Student: What is the starting design, and how does it sit on its target?

Tutor: It is a 74-residue minibinder with three helices, directed at a lipocalin-like domain-containing protein from Xanthocytophaga. The predictions cannot place it reliably on that target. Every structure and every effect on binding we discuss is computed, not measured.

Student: These are the sequences, then.

Target: MENKNLILVRSFIRNHRYRLLMVGLLFMYSCNLLDEEVLNSRKAFIGSYSIQQKCGNSQDPYTLVITEGSSSSEILLSGIEPFGDEIIATISGNILTISSQSVRLKGQTASAKVSGSGTLTDGSIIEINFEFDFGGTTSCKATGYKL

Starting binder: DIRRELERIERAVEALEEIVERRKPPSPFLRRFIRDKLQSLISQVERAVSSQKDWRFIRLFFQVEFLLAIIEEQ

Folding the sequences together gives this model.
């Protein structure tokens, strides 16, 4: 009569192992989803953008190229007027942040300190508000769409 | 407040002068940006000259006019 109880206990134990394996697989899948979400957030920014930039009264079209930075949360902004080197930004969701940094001016040895922030809407519409110190502080708004 | 404005204008003019007086001309964006800044600075200096008769504001006026002439000739 003990054999039926032993069979039920072993069957119960095997069912708990499958549940533990399924929980483990879900946990591993959840970890991969978190990593993928961070990489997808940066990946959404990557690309070329047609920009219209307003600094005071001037309006300037140019192409912005966004590439991967050195860390998974960093992107490089190339082509922002008046800068000749890449600007480093960090991303969080659809928000980019430009921490205060000195960036070389286009065609010059001189640099200007730049800082700002921006947003990416629907993975295609970008808005970057930044300011830089050169001959005084200048505030600019770059808006555009992914090409 | 006027003294602080003079120092701000002086630093702005010095920064713009470094670009304007370089042997290599600035990019079209920088040239337009510098010209617009210099035109704004003329207005600021003119107001300052009217309110305070300091030789330094008069010197800044001529310095800005000189830089504007260089930019416009390029």
């Amino acid at each position: 009569m003990e054999n039926k109880n032993l069979i039920l206990v072993r069957s119960f134990i095997r069912n708990h192992r499958y549940r533990l394996l399924m929980v483990g697989l879900l946990f591993m899948y959840s970890c991969n989803l978190l990593d993928e979400e961070v990489l997808n957030s940066r990946k959404a920014f990557i690309g070329s953008y047609s920009i219209q930039q307003k600094c005071g009264n001037s309006q300037d079209p140019y192409t912005l190229v966004i590439t991967e930075g050195s860390s998974s949360s960093e992107i490089l902004l190339s082509g922002i007027e008046p800068f000749g080197d890449e600007i480093i930004a960090t991303i969080s969701g659809n928000i980019l942040t430009i921490s205060s940094q000195s960036v070389r001016l286009k065609g010059q040895t001189a640099s200007a300190k730049v800082s700002g922030s921006g947003t990416l809407t629907d993975g295609s519409i970008i808005e970057i508000n930044f300011e830089f110190d050169f001959g005084g502080t200048t505030s600019c708004k770059a808006t555009g769409y992914k090409l | 407040d006027i003294r602080r404005e003079l120092e701000r204008i002086e630093r702005a003019v010095e920064a713009l002068e470094e670009i304007v007086e370089r042997r290599k001309p600035p990019s079209p964006f920088l040239r337009r940006f510098i010209r617009d800044k210099l035109q704004s600075l003329i207005s600021q200096v003119e107001r300052a000259v009217s309110s305070q008769k300091d030789w330094r504001f008069i010197r800044l006026f001529f310095q800005v006019e000189f830089l504007l002439a260089i930019i416009e000739e390029q």

Each mutant is built on the best design so far, the incumbent, and compared with it. Is predicted binding diminished with glutamine in place of the binder's Leu68?

Tutor: No, it is about the same. This makes a position in the third helix polar, but the binder's placement stays uncertain, leaving no contacts to interpret. The starting design remains the incumbent.

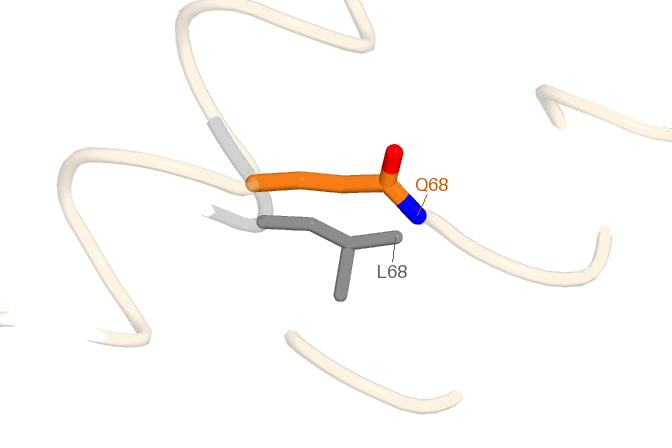
Glutamine in place of Leu68, with no target residue near enough to draw; close-ups show the old side chain gray, the new one orange and target residues blue. In every panel, a dashed line is a polar contact in that particular model; the description keeps to bonds found in a majority of the models.

Student: Is binding preserved, improved or reduced with isoleucine in place of Pro26?

Tutor: Improved, in the prediction, and the change is kept. The binder now has a credible placement, with Ile26, in the loop between the first two helices, grazing the target's Gln108. So light a contact hardly explains the gain; removing proline may let the loop settle differently.

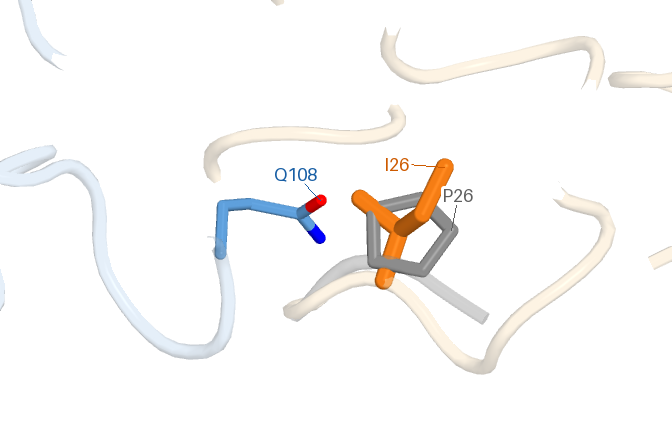
Isoleucine in place of Pro26, with the target's Gln108.

Student: Would glutamine in place of Ala15 be a gain or a loss?

Tutor: A predicted gain, and it carries forward. Alanine, in the first helix, already rests against the target's Phe134. Glutamine keeps that contact and reaches the backbone of the target's Gly135 with a hydrogen bond. Glycine leaves its backbone accessible, which probably suits a long polar partner.

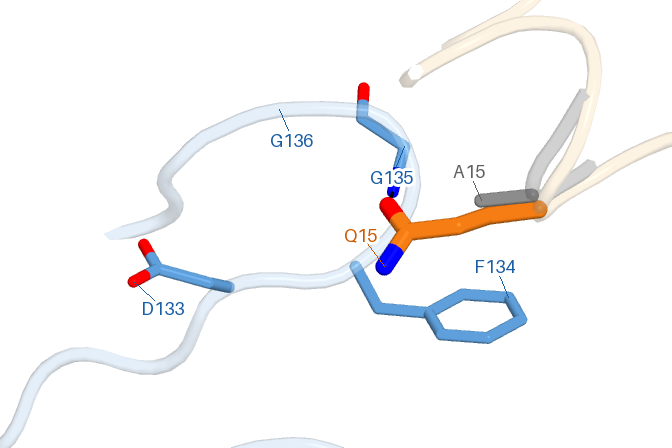
Glutamine in place of Ala15, with the target's Asp133, Phe134, Gly135 and Gly136.

Student: Does methionine in place of Phe33 diminish binding?

Tutor: No, modelled binding is enhanced, making this the incumbent. In the second helix, phenylalanine lies against the target's Phe132 and Thr138. Methionine keeps only Phe132, but the binder's Lys37 now meets the target's Phe134 and Gly135. A flexible side chain may let the helix seat better than a rigid ring does.

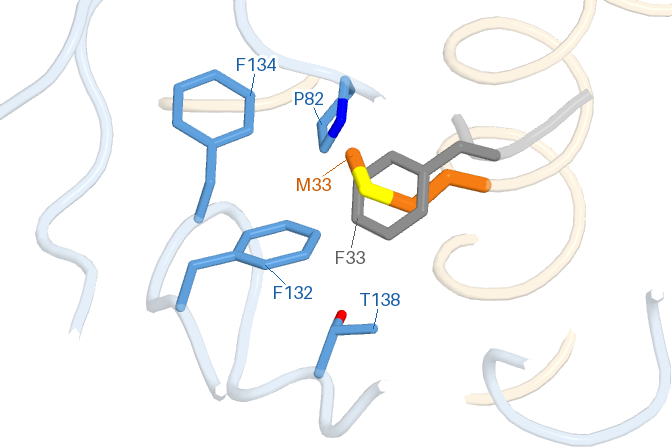
Methionine in place of Phe33, with the target's Pro82, Phe132, Phe134 and Thr138.

Student: With valine in place of Ile19 and serine in place of Arg22, is binding preserved, improved or reduced?

Tutor: The prediction improves, and both stay. In the first helix, valine retains isoleucine's contacts with the target's Gln108 and Phe134, while serine brushes Gln108, where arginine had no lasting partner. The binder's Lys24 also meets Gln108, its Pro25 backbone hydrogen-bonds to that residue, and its Leu30 reaches Phe134. Smaller side chains may allow a closer approach, though neither change can be credited alone.

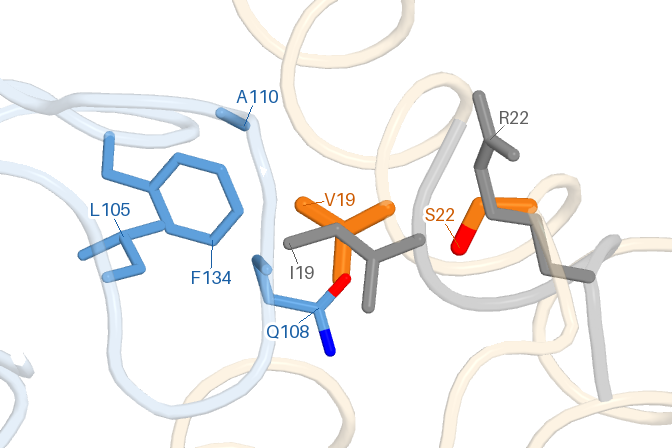
Valine in place of Ile19 and serine in place of Arg22, with the target's Leu105, Gln108, Ala110 and Phe134.

Student: Is asparagine in place of Ala12 a gain or a loss?

Tutor: Neither, by the computation, so it is not adopted here. Like alanine, it sits in the first helix against the target's Gly135. Both it and the binder's Lys37 gain hydrogen bonds to the backbone of the target's Gly136. Such bonds may merely repay the cost of displacing water.

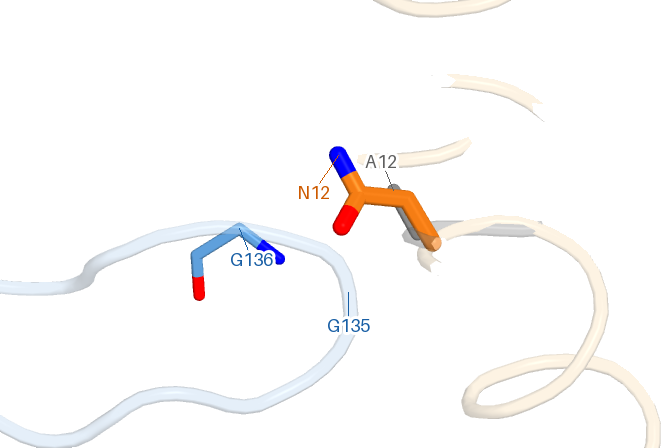
Asparagine in place of Ala12, with the target's Gly135 and Gly136.

Student: Is binding diminished with alanine in place of Leu16?

Tutor: Yes, predicted binding falls sharply, so leucine stays. From the first helix it covers the target's Phe134 and Gly135, whereas alanine only skims Phe134. The binder's Leu30 and Lys37 lose Phe134 too, and Lys37 trades Gly135 for a backbone hydrogen bond with the target's Thr137. Leucine's nonpolar bulk seems to hold this patch together.

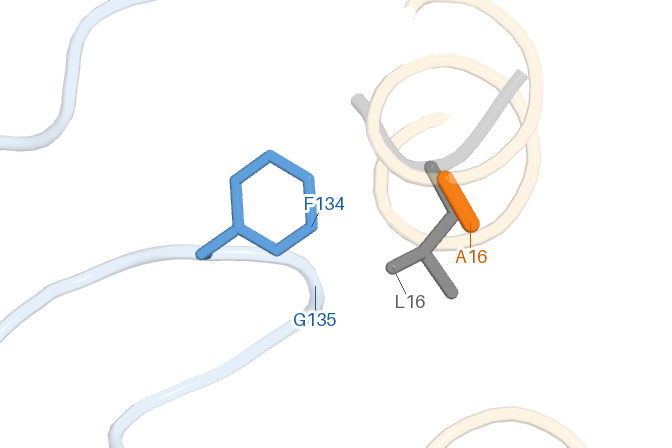
Alanine in place of Leu16, with the target's Phe134 and Gly135.

Student: Does valine in place of Ile9 preserve, improve or reduce binding?

Tutor: It preserves it in the model, and the incumbent stands. Neither residue, early in the first helix, engages the target consistently, so trimming it appears to cost little.

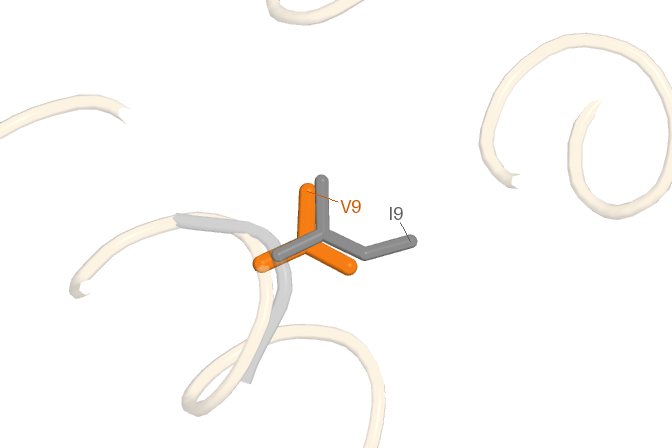
Valine in place of Ile9, with no target residue within drawing range.

Student: Take asparagine in place of both Ala12 and Leu16, arginine in place of Lys24, and glutamate in place of Phe62. Gain or loss?

Tutor: A large predicted loss, and none is kept. Asn12 still touches the target's Gly135, Arg24 adds the target's Thr109 to Gln108, and position 62, in the third helix, stays off the interface. Asn16, however, has only a faint hold on the target's Phe134 and Gly135. Given the alanine result, losing Leu16 is the likeliest cause, although this mutant cannot isolate it.

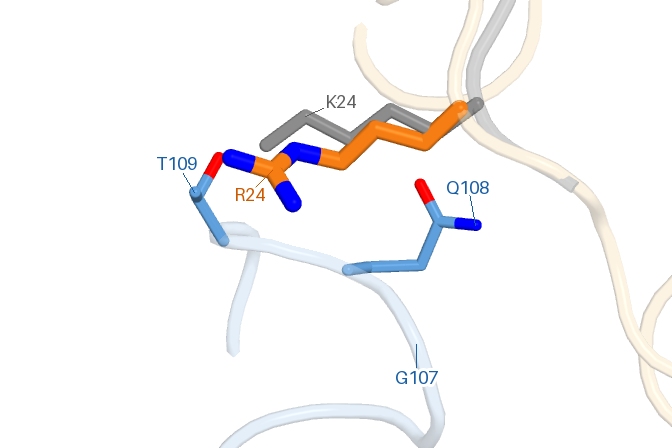
Arginine in place of Lys24, with the target's Gly107, Gln108 and Thr109.

Student: Is binding diminished by arginine in place of Phe29?

Tutor: No, it is computed to be about level, and phenylalanine stays. That ring, in the second helix, lies against the target's Cys55, Asp60, Glu81 and Pro82. Arginine instead forms salt bridges with Asp60 and Glu81 and hydrogen-bonds to the target's Pro61 backbone. Meanwhile the binder's Leu30 and Met33 lose the target's Phe134. Charge pairing plausibly offsets lost nonpolar contact.

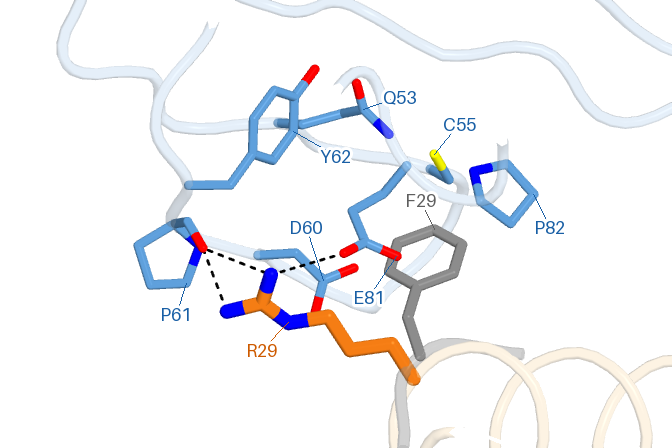
Arginine in place of Phe29, with the target's Cys55, Asp60, Pro61, Glu81 and Pro82.

Student: Is binding preserved, improved or reduced with glutamine in place of Lys37?

Tutor: Reduced, the prediction says, so lysine remains. From the second helix, both touch the target's Gly135 and hydrogen-bond to its Thr138, but glutamine misses Phe134, and the binder's Leu30 loses that ring too. Lysine's longer hydrocarbon stem probably matters alongside its polar tip.

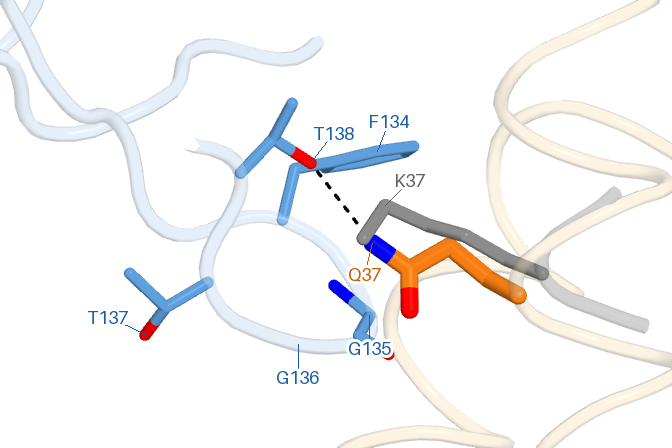
Glutamine in place of Lys37, with the target's Phe134, Gly135 and Thr138.

Student: What of phenylalanine in place of Ile2, asparagine in place of Ala12, histidine in place of Arg31, and glutamate in place of Ile70: gain or loss?

Tutor: A computed gain, and all four enter the incumbent. Asn12 keeps the target's Gly135 and bonds to its Gly136 backbone, while the binder's Leu30 shifts from the target's Phe134 to Gln108. Positions 2, 31 and 70, one in each helix, have no persistent target contact before or after. Since Asn12 alone made no clear difference, the contacts leave this gain unexplained.

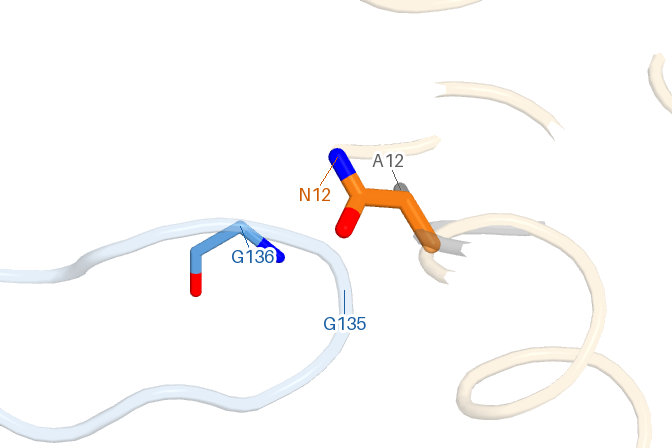
Asparagine in place of Ala12, with the target's Gly135 and Gly136.

Student: Does leucine in place of Lys24 diminish binding?

Tutor: No, expected binding is much the same, and the incumbent holds. Either side chain leans from the loop onto the target's Gln108, suggesting that this contact needs no positive charge.

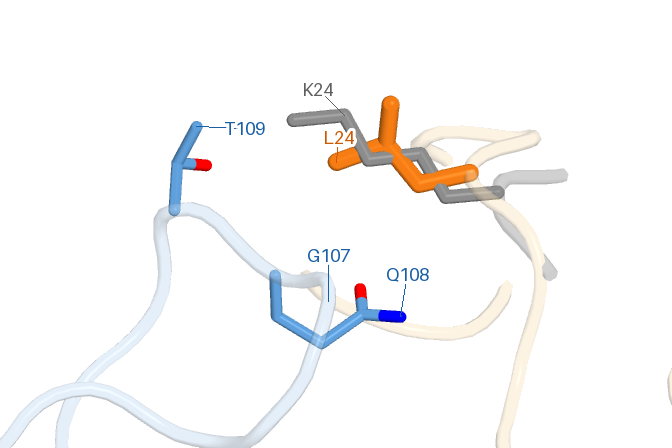
Leucine in place of Lys24, with the target's Gly107, Gln108 and Thr109.

Student: Is binding preserved, improved or reduced with glutamate in place of Val19?

Tutor: Greatly reduced in the model, so valine stays. Glutamate touches the same target residues, Gln108 and Phe134, but puts a charge beside the aromatic ring, where shedding water is probably costly. The binder's Ser22 also loses its hydrogen bond to Gln108, though its Lys24 gains one to the target's Thr109.

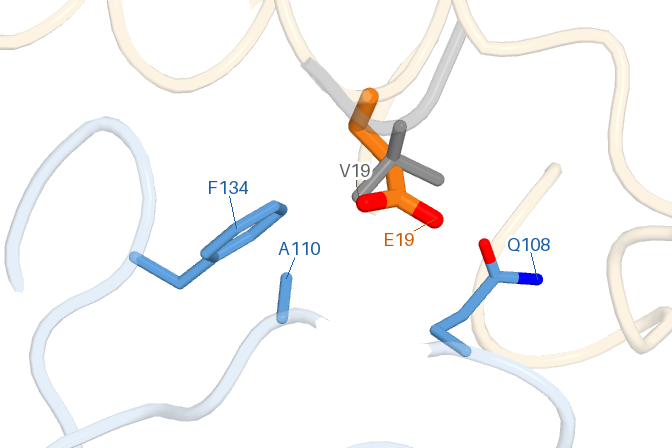
Glutamate in place of Val19, with the target's Gln108, Ala110 and Phe134.

Student: Would valine in place of Ile34 be a gain or a loss?

Tutor: Neither is predicted, and isoleucine is retained. Valine, in the second helix, falls short of the target's Phe134, which isoleucine touches. The binder's Lys24 and Pro25 also let go of the target's Gln108, and its Leu30 of Leu105. The contacts do not explain why this costs so little.

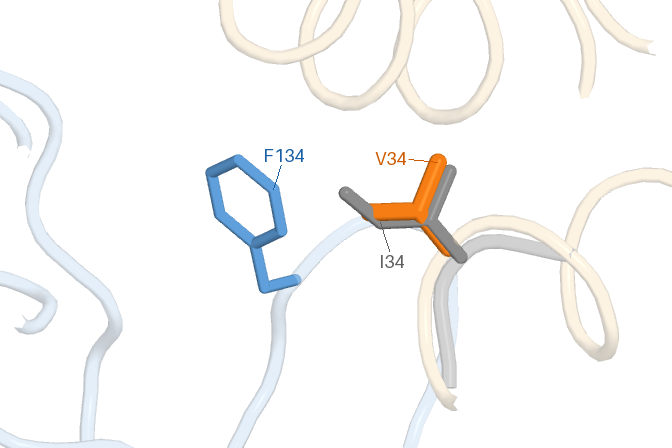
Valine in place of Ile34, with the target's Phe134.

Student: Is binding diminished with leucine in place of both Val19 and Ile26, threonine in place of Lys24, and phenylalanine in place of Ile34?

Tutor: Yes, the computed binding is weaker, and the set is dropped. Each position keeps its contacts, and Leu19 adds the target's Ala110. Despite gains elsewhere, the binder's Ser22 and Leu30 lose the target's Gln108, and its Met33 loses Phe134. Larger residues at 19 and 34 may crowd that ring, but no single change can be blamed.

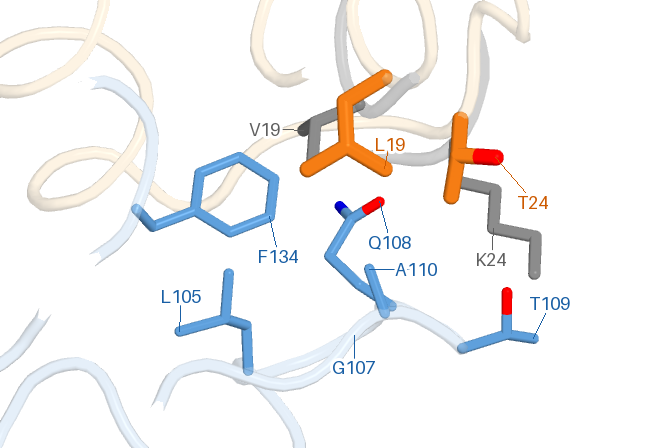
Leucine in place of Val19 and threonine in place of Lys24, with the target's Leu105, Gln108, Ala110 and Phe134.

Student: Does glutamate in place of Ser40 preserve, improve or reduce binding?

Tutor: Predicted binding is preserved, leaving the incumbent in place. Neither side chain at this second-helix position holds on to the target. The binder's Lys37 slips off the target's Gly135 without evident cost.

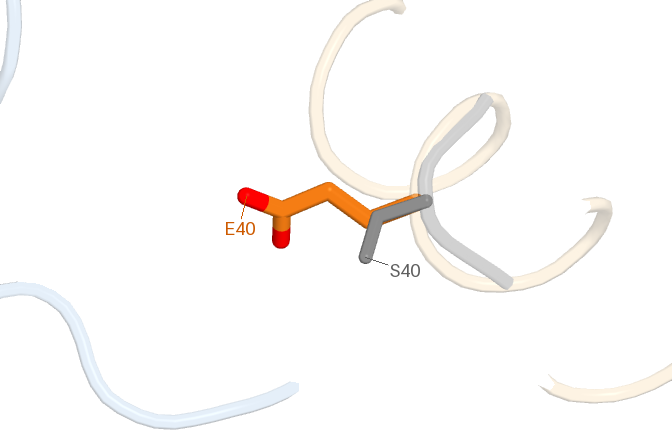
Glutamate in place of Ser40, with no target residue close enough to show.

Student: Gain or loss for methionine in place of Gln15, arginine in place of Glu18, glutamate in place of Phe29, and lysine in place of Arg32?

Tutor: A heavy predicted loss, and the mutant is set aside. It can no longer be placed reliably, so only the old contacts guide us. Methionine cannot make Gln15's bond to the target's Gly135, while Glu18 only grazes its Ala110. Arg32 touches the target's Ser58 and forms a salt bridge with Asp60, which lysine might not reproduce. Glu29 would face the target's acidic Asp60 and Glu81. Repulsion is plausible, but these effects cannot be separated.

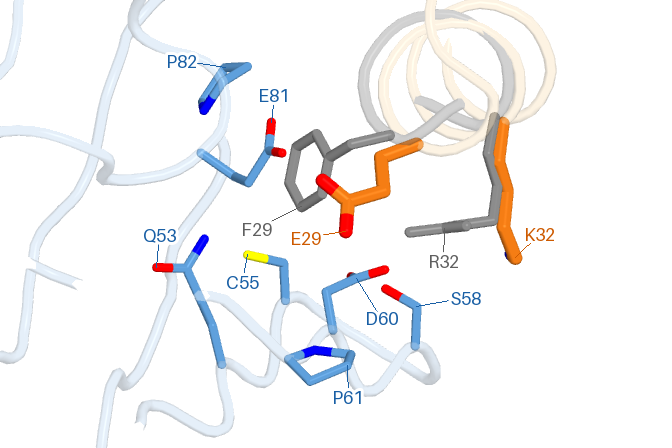
Glutamate in place of Phe29 and lysine in place of Arg32, laid onto the incumbent's pose, with the target's Ser58, Asp60, Glu81 and Pro82.

Student: Which design comes out best?

Tutor: The incumbent carrying Phe2, Asn12, Gln15, Val19, Ser22, Ile26, His31, Met33 and Glu70. It is predicted to bind far better than the start, with a confidently modelled interface.

Its sequence is: DFRRELERIERNVEQLEEVVESRKPISPFLHRMIRDKLQSLISQVERAVSSQKDWRFIRLFFQVEFLLAEIEEQ

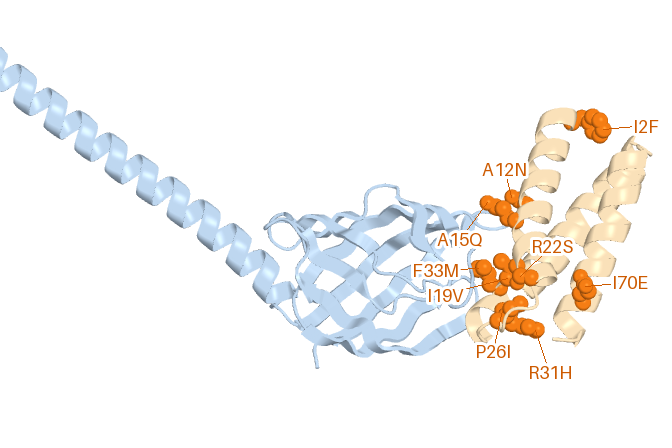
The whole final complex, with the target pale blue, the binder pale orange and side chains that differ from the start as orange spheres.

Student: So what does this target want from a binder?

Tutor: The predictions favor nonpolar cover around the target's Phe134, supplied by the binder's first two helices: leucine at 16, a compact hydrophobic residue at 19, flexible methionine at 33 and lysine's long stem at 37. Hydrogen bonds border that patch, from the binder's Gln15 to the target's Gly135 backbone, from Lys37 to the target's Thr138, and from Ser22 and the Pro25 backbone to the target's Gln108.

At the target's acidic Asp60 and Glu81, they favor phenylalanine or arginine at binder position 29, and the best design has Arg32 paired with Asp60. Positions 9, 24, 34 and 40 tolerate the single changes tried. The predictions argue against shrinking Leu16, putting a negative charge at 19 or replacing Lys37 with glutamine and, less certainly, against an acid at 29, proline at 26 or extra bulk at 19 and 34.